A binder at this site on a YceI family protein from Pseudonocardiales had to cover greasy side chains carried largely on loops, while lying against a helix that mixes hydrophobic residues with charges of both signs. Burying the nonpolar surface without stranding polar groups was the chemical problem. All structures and binding effects described here came from computation, and none was tested by experiment.

Target sequence: MVRYKIDSAQSELSAEARSNIHPIHARTSQVTGWVEAVVVDGAVDTTQPASARIEVSTDSLSADNALVGREIKKRLDARRYPTVVAEISKVAGPTGGKYEVNGELSLRQATQPITGRAELVAGTDSTLEITGELTIDVRDFQLDPPKMLGLKVYPEVAVTVRLVATIDK

Starting design, an 82-residue helical minibinder: SNEDENELMRFILSIMADYLDHKRRNGERPEPEDARLIRRIIRRVKEILRERRRRGDQSEAEEAVTEEIERMIDRLEEMLAA

The predicted pose of the binder on its target:
């Protein structure tokens, strides 16, 4: 089992919520943690244990509009809950070039099971590039989408991540 | 509270500005139904601000936020008129 450390300088997370006016996008490069997997010939060996811990600094989330970014961080209560954590405990596949990943997401005061999809874009004996995607419903984390004055924000948030992770040498 | 309401109004106005900016950058005009929704929201915000003035108990800080919101509205109306 090999542990790869996520390199925030090469990693990025994006989240998108829909509304009846304009999509709401947040992004951050402050993605940290690790991936443990056995990789053979550019593929994850799913007969071996695989796991990951992905940490996102809530305060690092930004949007193109600073007021939107501030509202996102306020709703996530970034001061009280500074880190969003995904812990991946199962990896299956691939099917159609993508792996199914299972684990838990801790967001604010709630922890919920999640299922996502991942692709190993590139892998060497020292470096992995992984893309991942996950859709969450914020109501599962006790967040109500904003609804006021005719704006409606839908509860589904599409999350995508690009991870570059390297072994310490 | 007025502070929570102000933050939500600024958020909504920002989303509308992002939409109009996106359309402008792509050489597009807003869809008619979206423009109507935006104008309706602006009207509702103006009504809220008008009611606050009628009550007459705004602090200096509250007046500054009101002025910020009015500037955001002016900008949106300018973008819609273009």
């Amino acid at each position: 089992m090999v542990r790869y450390k996520i390199d925030s300088a090469q990693s990025e997370l994006s989240a998108e919520a829909r509304s009846n006016i304009h999509p709401i996008h947040a992004r951050t490069s402050q993605v940290t943690g690790w991936v443990e997997a056995v990789v053979v010939d550019g593929a994850v060996d799913t007969t071996q244990p695989a796991s990951a811990r992905i940490e996102v600094s809530t305060d690092s989330l930004s949007a193109d509009n600073a007021l939107v970014g501030r509202e996102i961080k306020k709703r996530l209560d970034a001061r009280r809950y500074p880190t969003v954590v995904a812990e991946i405990s199962k990896v299956a596949g691939p099917t159609g070039g993508k792996y199914e990943v299972n684990g838990e997401l801790s967001l604010r005061q709630a922890t919920q099971p999640i299922t996502g999809r991942a692709e190993l874009v590139a892998g060497t004996d020292s470096t992995l590039e992984i893309t991942g995607e996950l859709t969450i419903d914020v109501r599962d984390f006790q967040l109500d989408p904003p609804k006021m004055l005719g704006l409606k924000v839908y509860p589904e948030v599409a999350v995508t991540v690009r991870l570059v992770a390297t072994i310490d040498k | 509270s007025n502070e929570d309401e102000n933050e939500l109004m600024r958020f909504i106005l920002s989303i509308m500005a992002d939409y109009l900016d996106h359309k402008r950058r792509n050489g597009e005009r807003p869809e008619p139904e979206d423009a109507r929704l935006i104008r309706r929201i602006i009207r509702r915000v103006k009504e809220i601000l008008r009611e606050r003035r009628r009550r007459g108990d705004q602090s200096e800080a509250e007046e500054a936020v009101t002025e910020e919101i009015e500037r955001m509205i002016d900008r949106l109306e300018e973008m819609l008129a273009a």

The binder's first helix made most of the contacts, with support from the second. Each candidate was built on, and compared with, the best design so far, called the template.

Candidate 1 carried D18N/Y19S/H22Q/I41L. Binder Asp18, Tyr19 and His22 all touched the target's His22, Tyr19 also met target Ile21, and Ile41 lay against target Leu149. The set was predicted to impair binding severely. Leu41 added target Ile21 and Gly150, and Asn18 kept a hydrogen bond to target Asn65, but Ser19 no longer reached Ile21. That lost cover may have mattered, though no mutation was isolated.

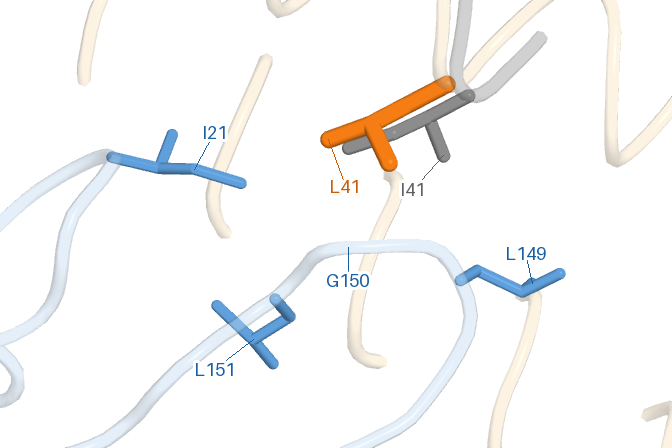
I41L beside target Ile21, Leu149, Gly150 and Leu151, with the old side chain gray, the new one orange and target residues blue. The close-ups each come from a single predicted structure, whose polar contacts are dashed; the discussion ignores those that don't recur across predictions.

D18A/Y19P/H22D/R43K altered the same trio around target His22, plus Arg43, which had no stable contact. This candidate was predicted to bind much more weakly. Ala18 gave up the hydrogen bond to target Asn65, and Asp22 only grazed target His22. Pro19 kept its neighbors, but proline lacks the amide hydrogen that a helix needs, making it a plausible culprit.

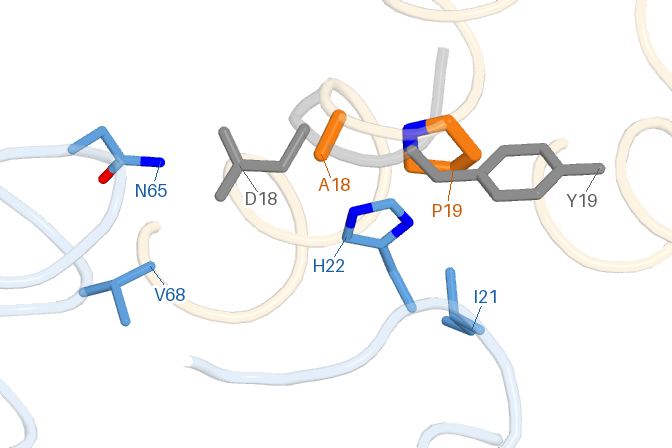
Y19P and D18A near target Ile21, His22, Asn65 and Val68.

I12Y enlarged a first-helix residue nestled among target Met148, Leu149 and Leu151. It was predicted to diminish binding sharply. The tyrosine hydrogen-bonded to the target backbone from Pro146 to Met148, yet left Leu149, while binder Phe11, Ile15 and Met16 each lost a contact. The ring probably disturbed more packing than its hydrogen bonds could repay.

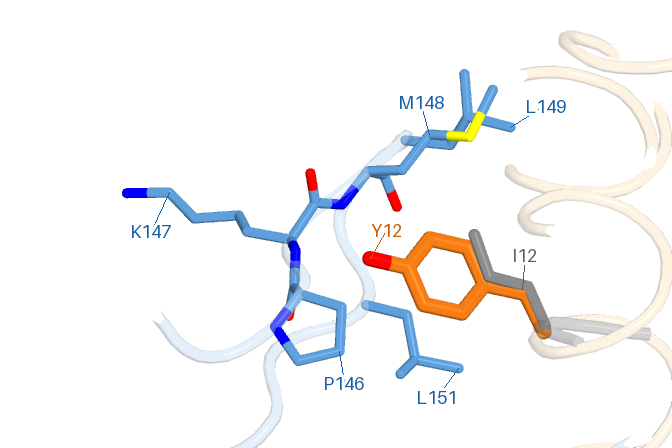
I12Y against the target loop from Pro146 to Leu151.

One helical turn along, I15F replaced a side chain touching target Ile21, His22, Ile24 and Val68. The candidate underperformed badly in silico. Phe15 reached target Ser19, Pro23 and Leu151 but left Val68, and binder Asp18 came away from target His22. A rigid ring seemed to fit this space poorly, despite touching more residues.

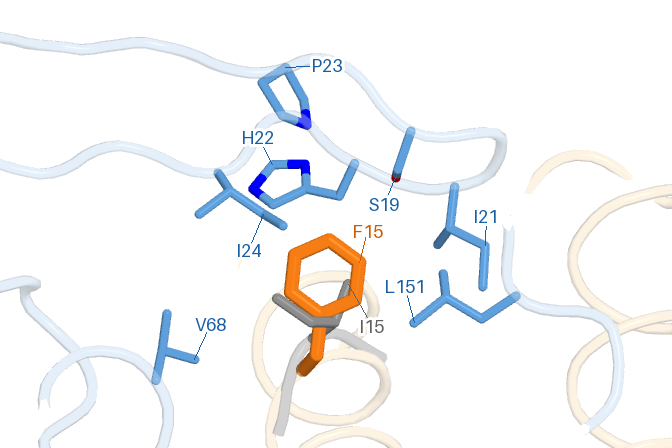
I15F among target Ser19, Ile21, His22, Ile24, Val68 and Leu151.

F11Y added a hydroxyl to the ring lying between target Val68, Glu71, Pro146 and Leu151. This small change was predicted to impair binding greatly. Tyr11 kept those neighbors, although binder Asp4 lost its salt bridge to target Lys74. The hydroxyl gained no hydrogen bond to the target, so the cost of taking it out of water was a likely cause.

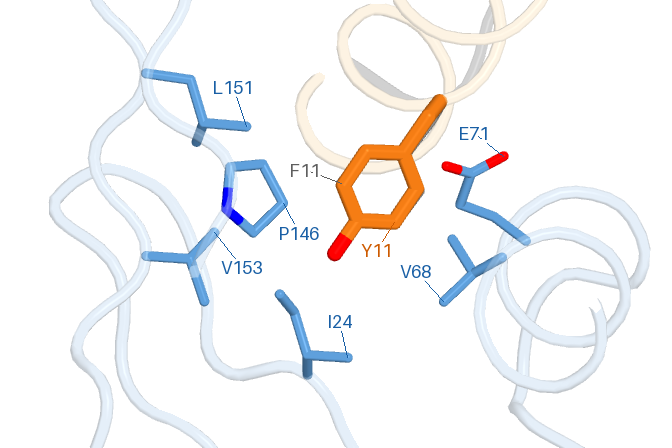
F11Y with target Val68, Glu71, Pro146 and Leu151.

Candidate 6, L8F/I12L/M16L/L37I, exchanged hydrophobic residues: binder Leu8 and Ile12 touched target Met148, and Met16 and Leu37 touched target Ile21. Much weaker binding was predicted. Phe8 spread onto target Pro146 and Leu149, but Leu12 left Met148, and binder Ile15, Asp18 and Ile41 each shed a contact. Shape apparently mattered as well as greasiness, though the blame could not be assigned.

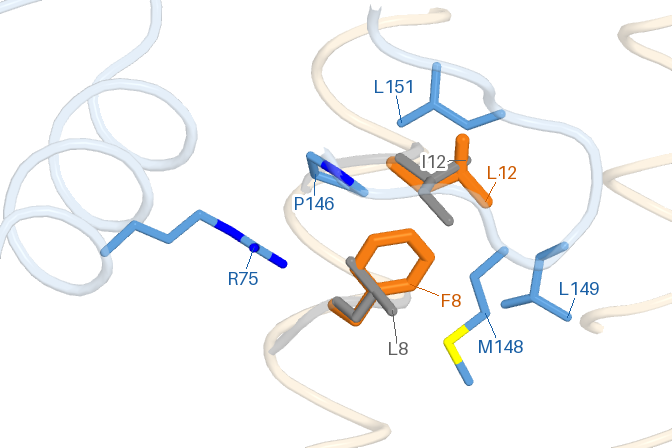
L8F and I12L facing target Pro146, Met148, Leu149 and Leu151.

Y19L removed the aromatic ring resting on target Ile21 and His22. Predicted binding was essentially unchanged, and the template stayed. Leucine met both residues, suggesting that neither the ring nor its hydroxyl was needed.

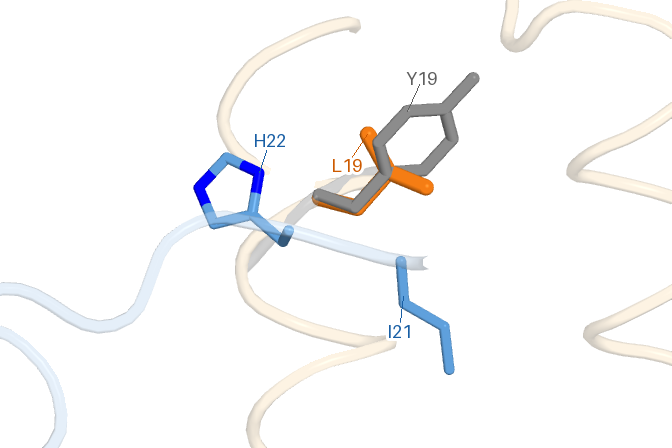
Y19L next to target Ile21 and His22.

On the second helix, R44G deleted a side chain that leaned on target Leu149. It was predicted to improve binding and became the template. Gly44 hardly met Leu149, but binder Leu8 gained target Pro146 and Met9 gained target Met148. Binder Asp4 and Glu7 lost their salt bridges to target Lys74, and Glu7 escaped the like charge of target Glu71. The binder may have settled differently against the loop, but these mixed changes gave no clear explanation.

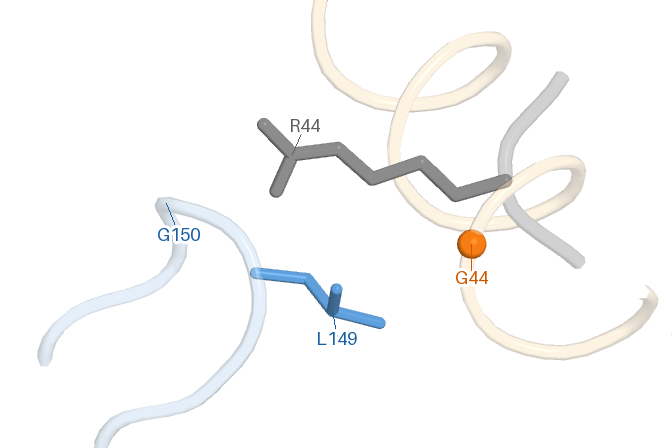
R44G beside target Leu149 and Gly150.

E7R/L8E/R10H/D18K rearranged charges along the first helix. Binder Glu7 and Arg10 had been near target Glu71, Leu8 on target Pro146 and Met148, and Asp18 against target His22, Asn65 and Val68. The combination was predicted to diminish binding drastically. It could not be placed reliably on the target, so its contacts were unknown. Two new positive side chains facing a site rich in arginine and lysine may have contributed.

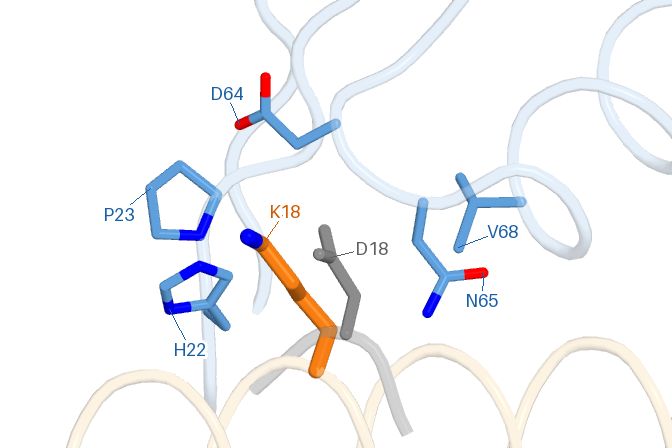
D18K with target His22, Asp64, Asn65 and Val68.

Candidate 10 introduced E5L/L8I/S14A/A17H. Binder Glu5 touched target Met148, Leu8 touched Pro146 and Met148, Ser14 sat on Leu67 and Val68, and Ala17 just brushed Asn65. The candidate was predicted to bind more tightly, and all four mutations were carried forward. His17 reached target Leu67, Ala14 kept the serine's partners, and binder Ile12 gained target Pro146 and Lys147, while Leu5 and Ile8 drew back from Met148. Better nonpolar cover of the target helix and alanine's helical preference could have helped, but the individual contributions were unresolved.

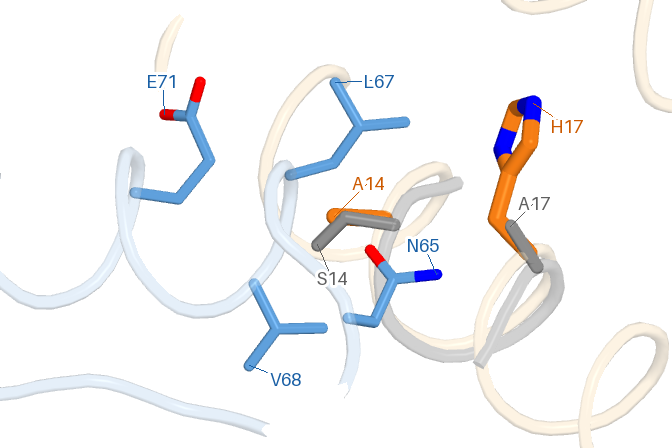
S14A and A17H against target Asn65, Leu67, Val68 and Glu71.

N6S/I8D/E33R/G44R changed two binder residues with no lasting contact, along with Ile8 on target Pro146 and Gly44 at the fringe of target Leu149. It performed about as well as the template in silico and was not kept. Asp8 formed a salt bridge with target Arg75. Arg44 returned to Leu149, while binder Arg40 lost its hydrogen bond to that residue's backbone. Gains and losses may have canceled.

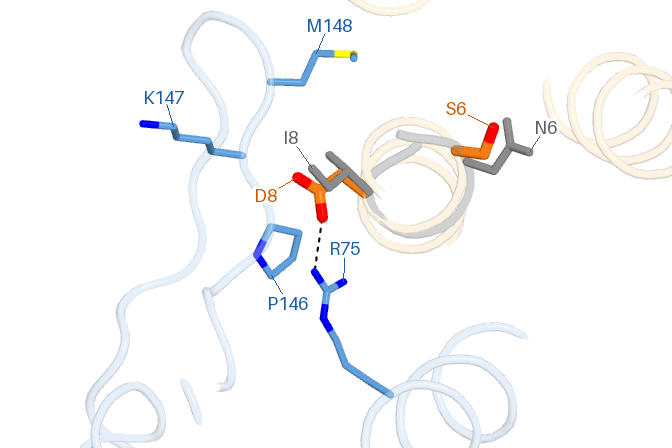
I8D and N6S near target Arg75, Pro146, Lys147 and Met148.

Next came A14V/D21N/I41L/E68G. Binder Ala14 sat on target Leu67 and Val68, Asp21 hydrogen-bonded to target Asn65, Ile41 touched target Met148 and Leu151, and third-helix Glu68 paired with target Arg70. The mutations were predicted to impair binding. Val14 added target Glu71 and Leu41 added Leu149, but Asn21 and Gly68 made no steady contact. Losing those polar links, or placing valine and glycine in helices, could account for the decline.

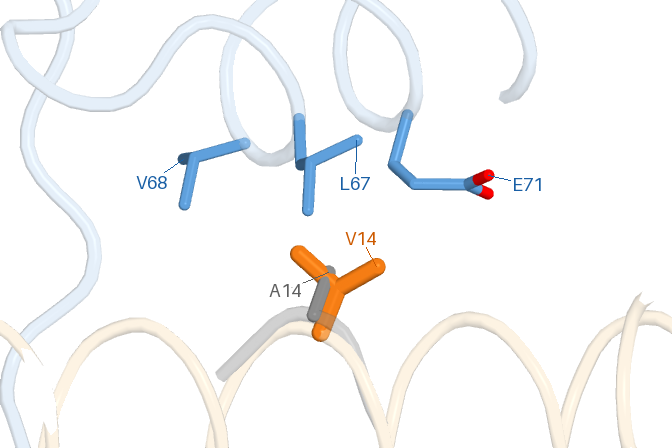
A14V facing target Leu67, Val68 and Glu71.

In I8N/D18A/Y19H/I41V, the outgoing residues were Ile8 on target Pro146, Asp18 hydrogen-bonded to target His22, Tyr19 on target Ile21 and His22, and Ile41 on target Met148 and Leu151. No appreciable change in binding was predicted, so the template remained. Asn8 hydrogen-bonded to the backbone of target Lys147, and Val41 kept both partners. Ala18 touched only target Asn65, but His19 hydrogen-bonded to His22 and the Ile21 backbone, perhaps compensating.

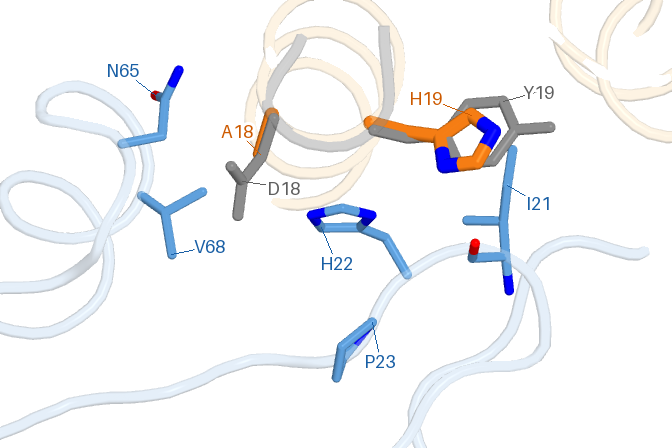
D18A and Y19H with target Ile21, His22, Asn65 and Val68.

Candidate 14 combined I8W/F11Y/I15F/L37E. In this template, binder Ile8 touched target Pro146, Phe11 touched Glu71, Ile72, Arg75 and Pro146, Ile15 met Ile24, and Leu37 covered Gly150 and Leu151. It underperformed by a wide margin in silico. The binder shifted, with Trp8 reaching target Arg75 and Met148, Tyr11 leaving Pro146, and Glu37 leaving Leu151. F11Y and I15F had each been unfavorable alone and probably contributed again.

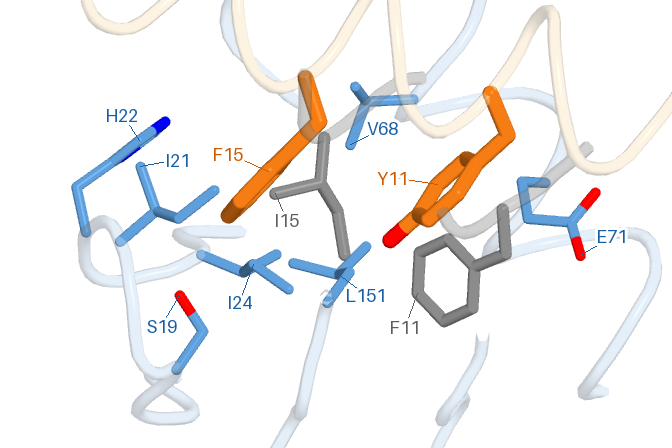
I15F and F11Y among target Ile21, His22, Ile24, Val68, Glu71 and Leu151.

L5W/I15M/D18S/L37M replaced Leu5 at the edge of target Met148, Ile15 on target Ile24, Asp18 beside target His22, and Leu37 on target Gly150 and Leu151. Binding was predicted to hold steady, and the mutations were not adopted. Trp5 found no stable partner and Ser18 touched only target Asn65, while Met15 added target Leu151 and Val153 and Met37 added Ile21. Flexible methionine could apparently adapt to position 15 where phenylalanine could not.

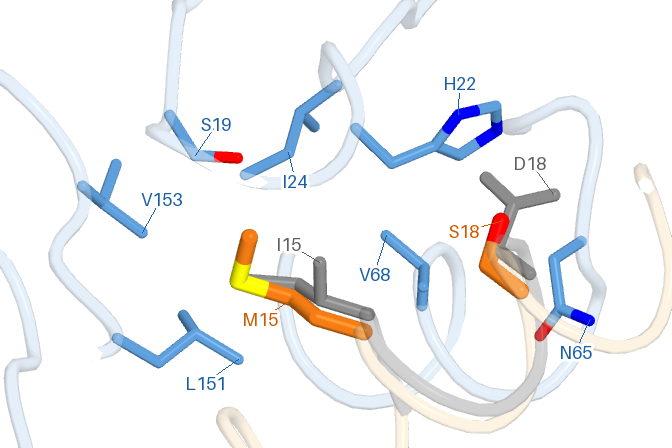
I15M and D18S near target His22, Ile24, Asn65, Leu151 and Val153.

E7A/D18A/I41V/G44R removed Glu7's salt bridge to target Arg75 and Asp18's hydrogen bond to target His22, and changed Ile41 and Gly44 along the target's Met148 to Leu151 stretch. The candidate roughly matched the template in silico, without displacing it. Ala7 lost touch with the target, Val41 kept its contacts, and Arg44 again rested on Leu149. Neither polar link appeared essential, and the earlier advantage of Gly44 might have depended on context.

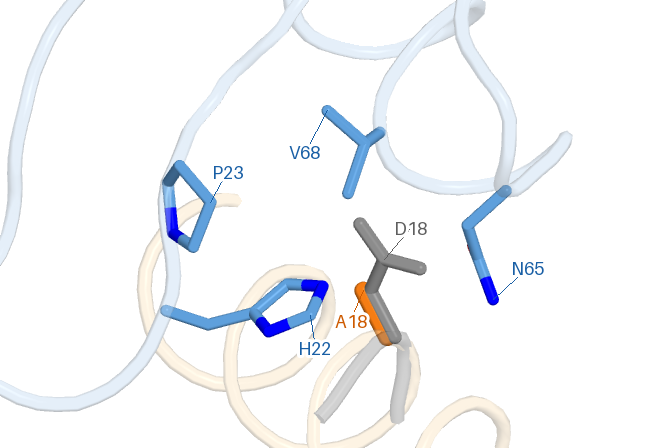
D18A beside target His22, Pro23, Asn65 and Val68.

I8N on its own put an amide in place of the isoleucine on target Pro146. It was predicted neither to boost nor to diminish binding, and was set aside. Asn8 kept that contact and hydrogen-bonded to the target Lys147 backbone, plausibly offsetting the loss of hydrophobic surface.

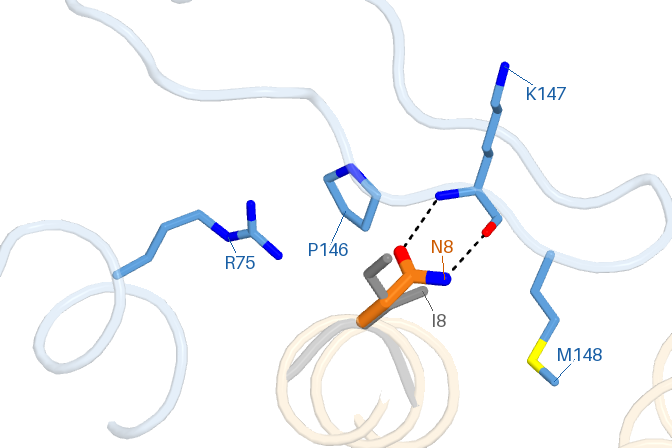
I8N with target Arg75, Pro146, Lys147 and Met148.

The best design overall was candidate 10, which carried E5L/L8I/S14A/A17H/R44G relative to the start. It was predicted to bind much more tightly than the starting design, with a confidently modeled interface.

Final sequence: SNEDLNEIMRFILAIMHDYLDHKRRNGERPEPEDARLIRRIIRGVKEILRERRRRGDQSEAEEAVTEEIERMIDRLEEMLAA

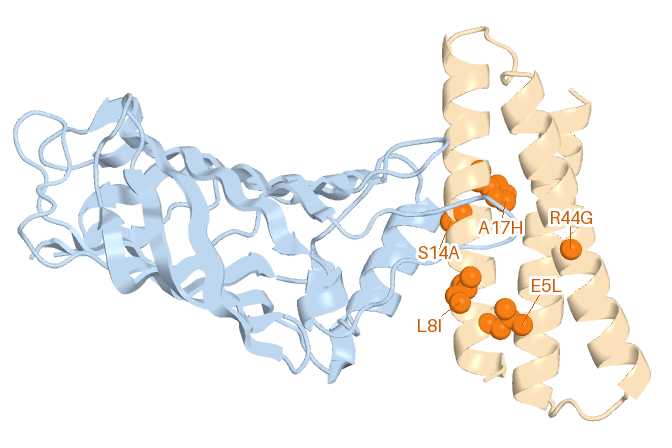
The final complex, with the target pale blue, the binder pale orange and side chains that differ from the start as orange spheres.

The predictions favored a closely fitted hydrophobic core on the first helix: phenylalanine at 11 between the target helix and Pro146, isoleucine at 12 against the target loop around Met148, and isoleucine or methionine at 15 over target Ile24. They also favored alanine at 14 and histidine at 17 beside target Leu67, though only as part of a group. On the second helix, leucine or methionine at 37 and isoleucine or valine at 41 covered target Leu151, and glycine at 44 helped in the one direct comparison.

The rim was more forgiving. Binder position 8 accepted isoleucine, asparagine or aspartate, position 19 took tyrosine, leucine or histidine, and Asp18 could shrink to alanine or serine alongside other changes. Acidic residues at 21 and 68 may have been worth keeping for target Asn65 and Arg70. The models argued most clearly against tyrosine at 11 or 12 and phenylalanine at 15, and more tentatively against proline in the first helix or wholesale changes to its charges.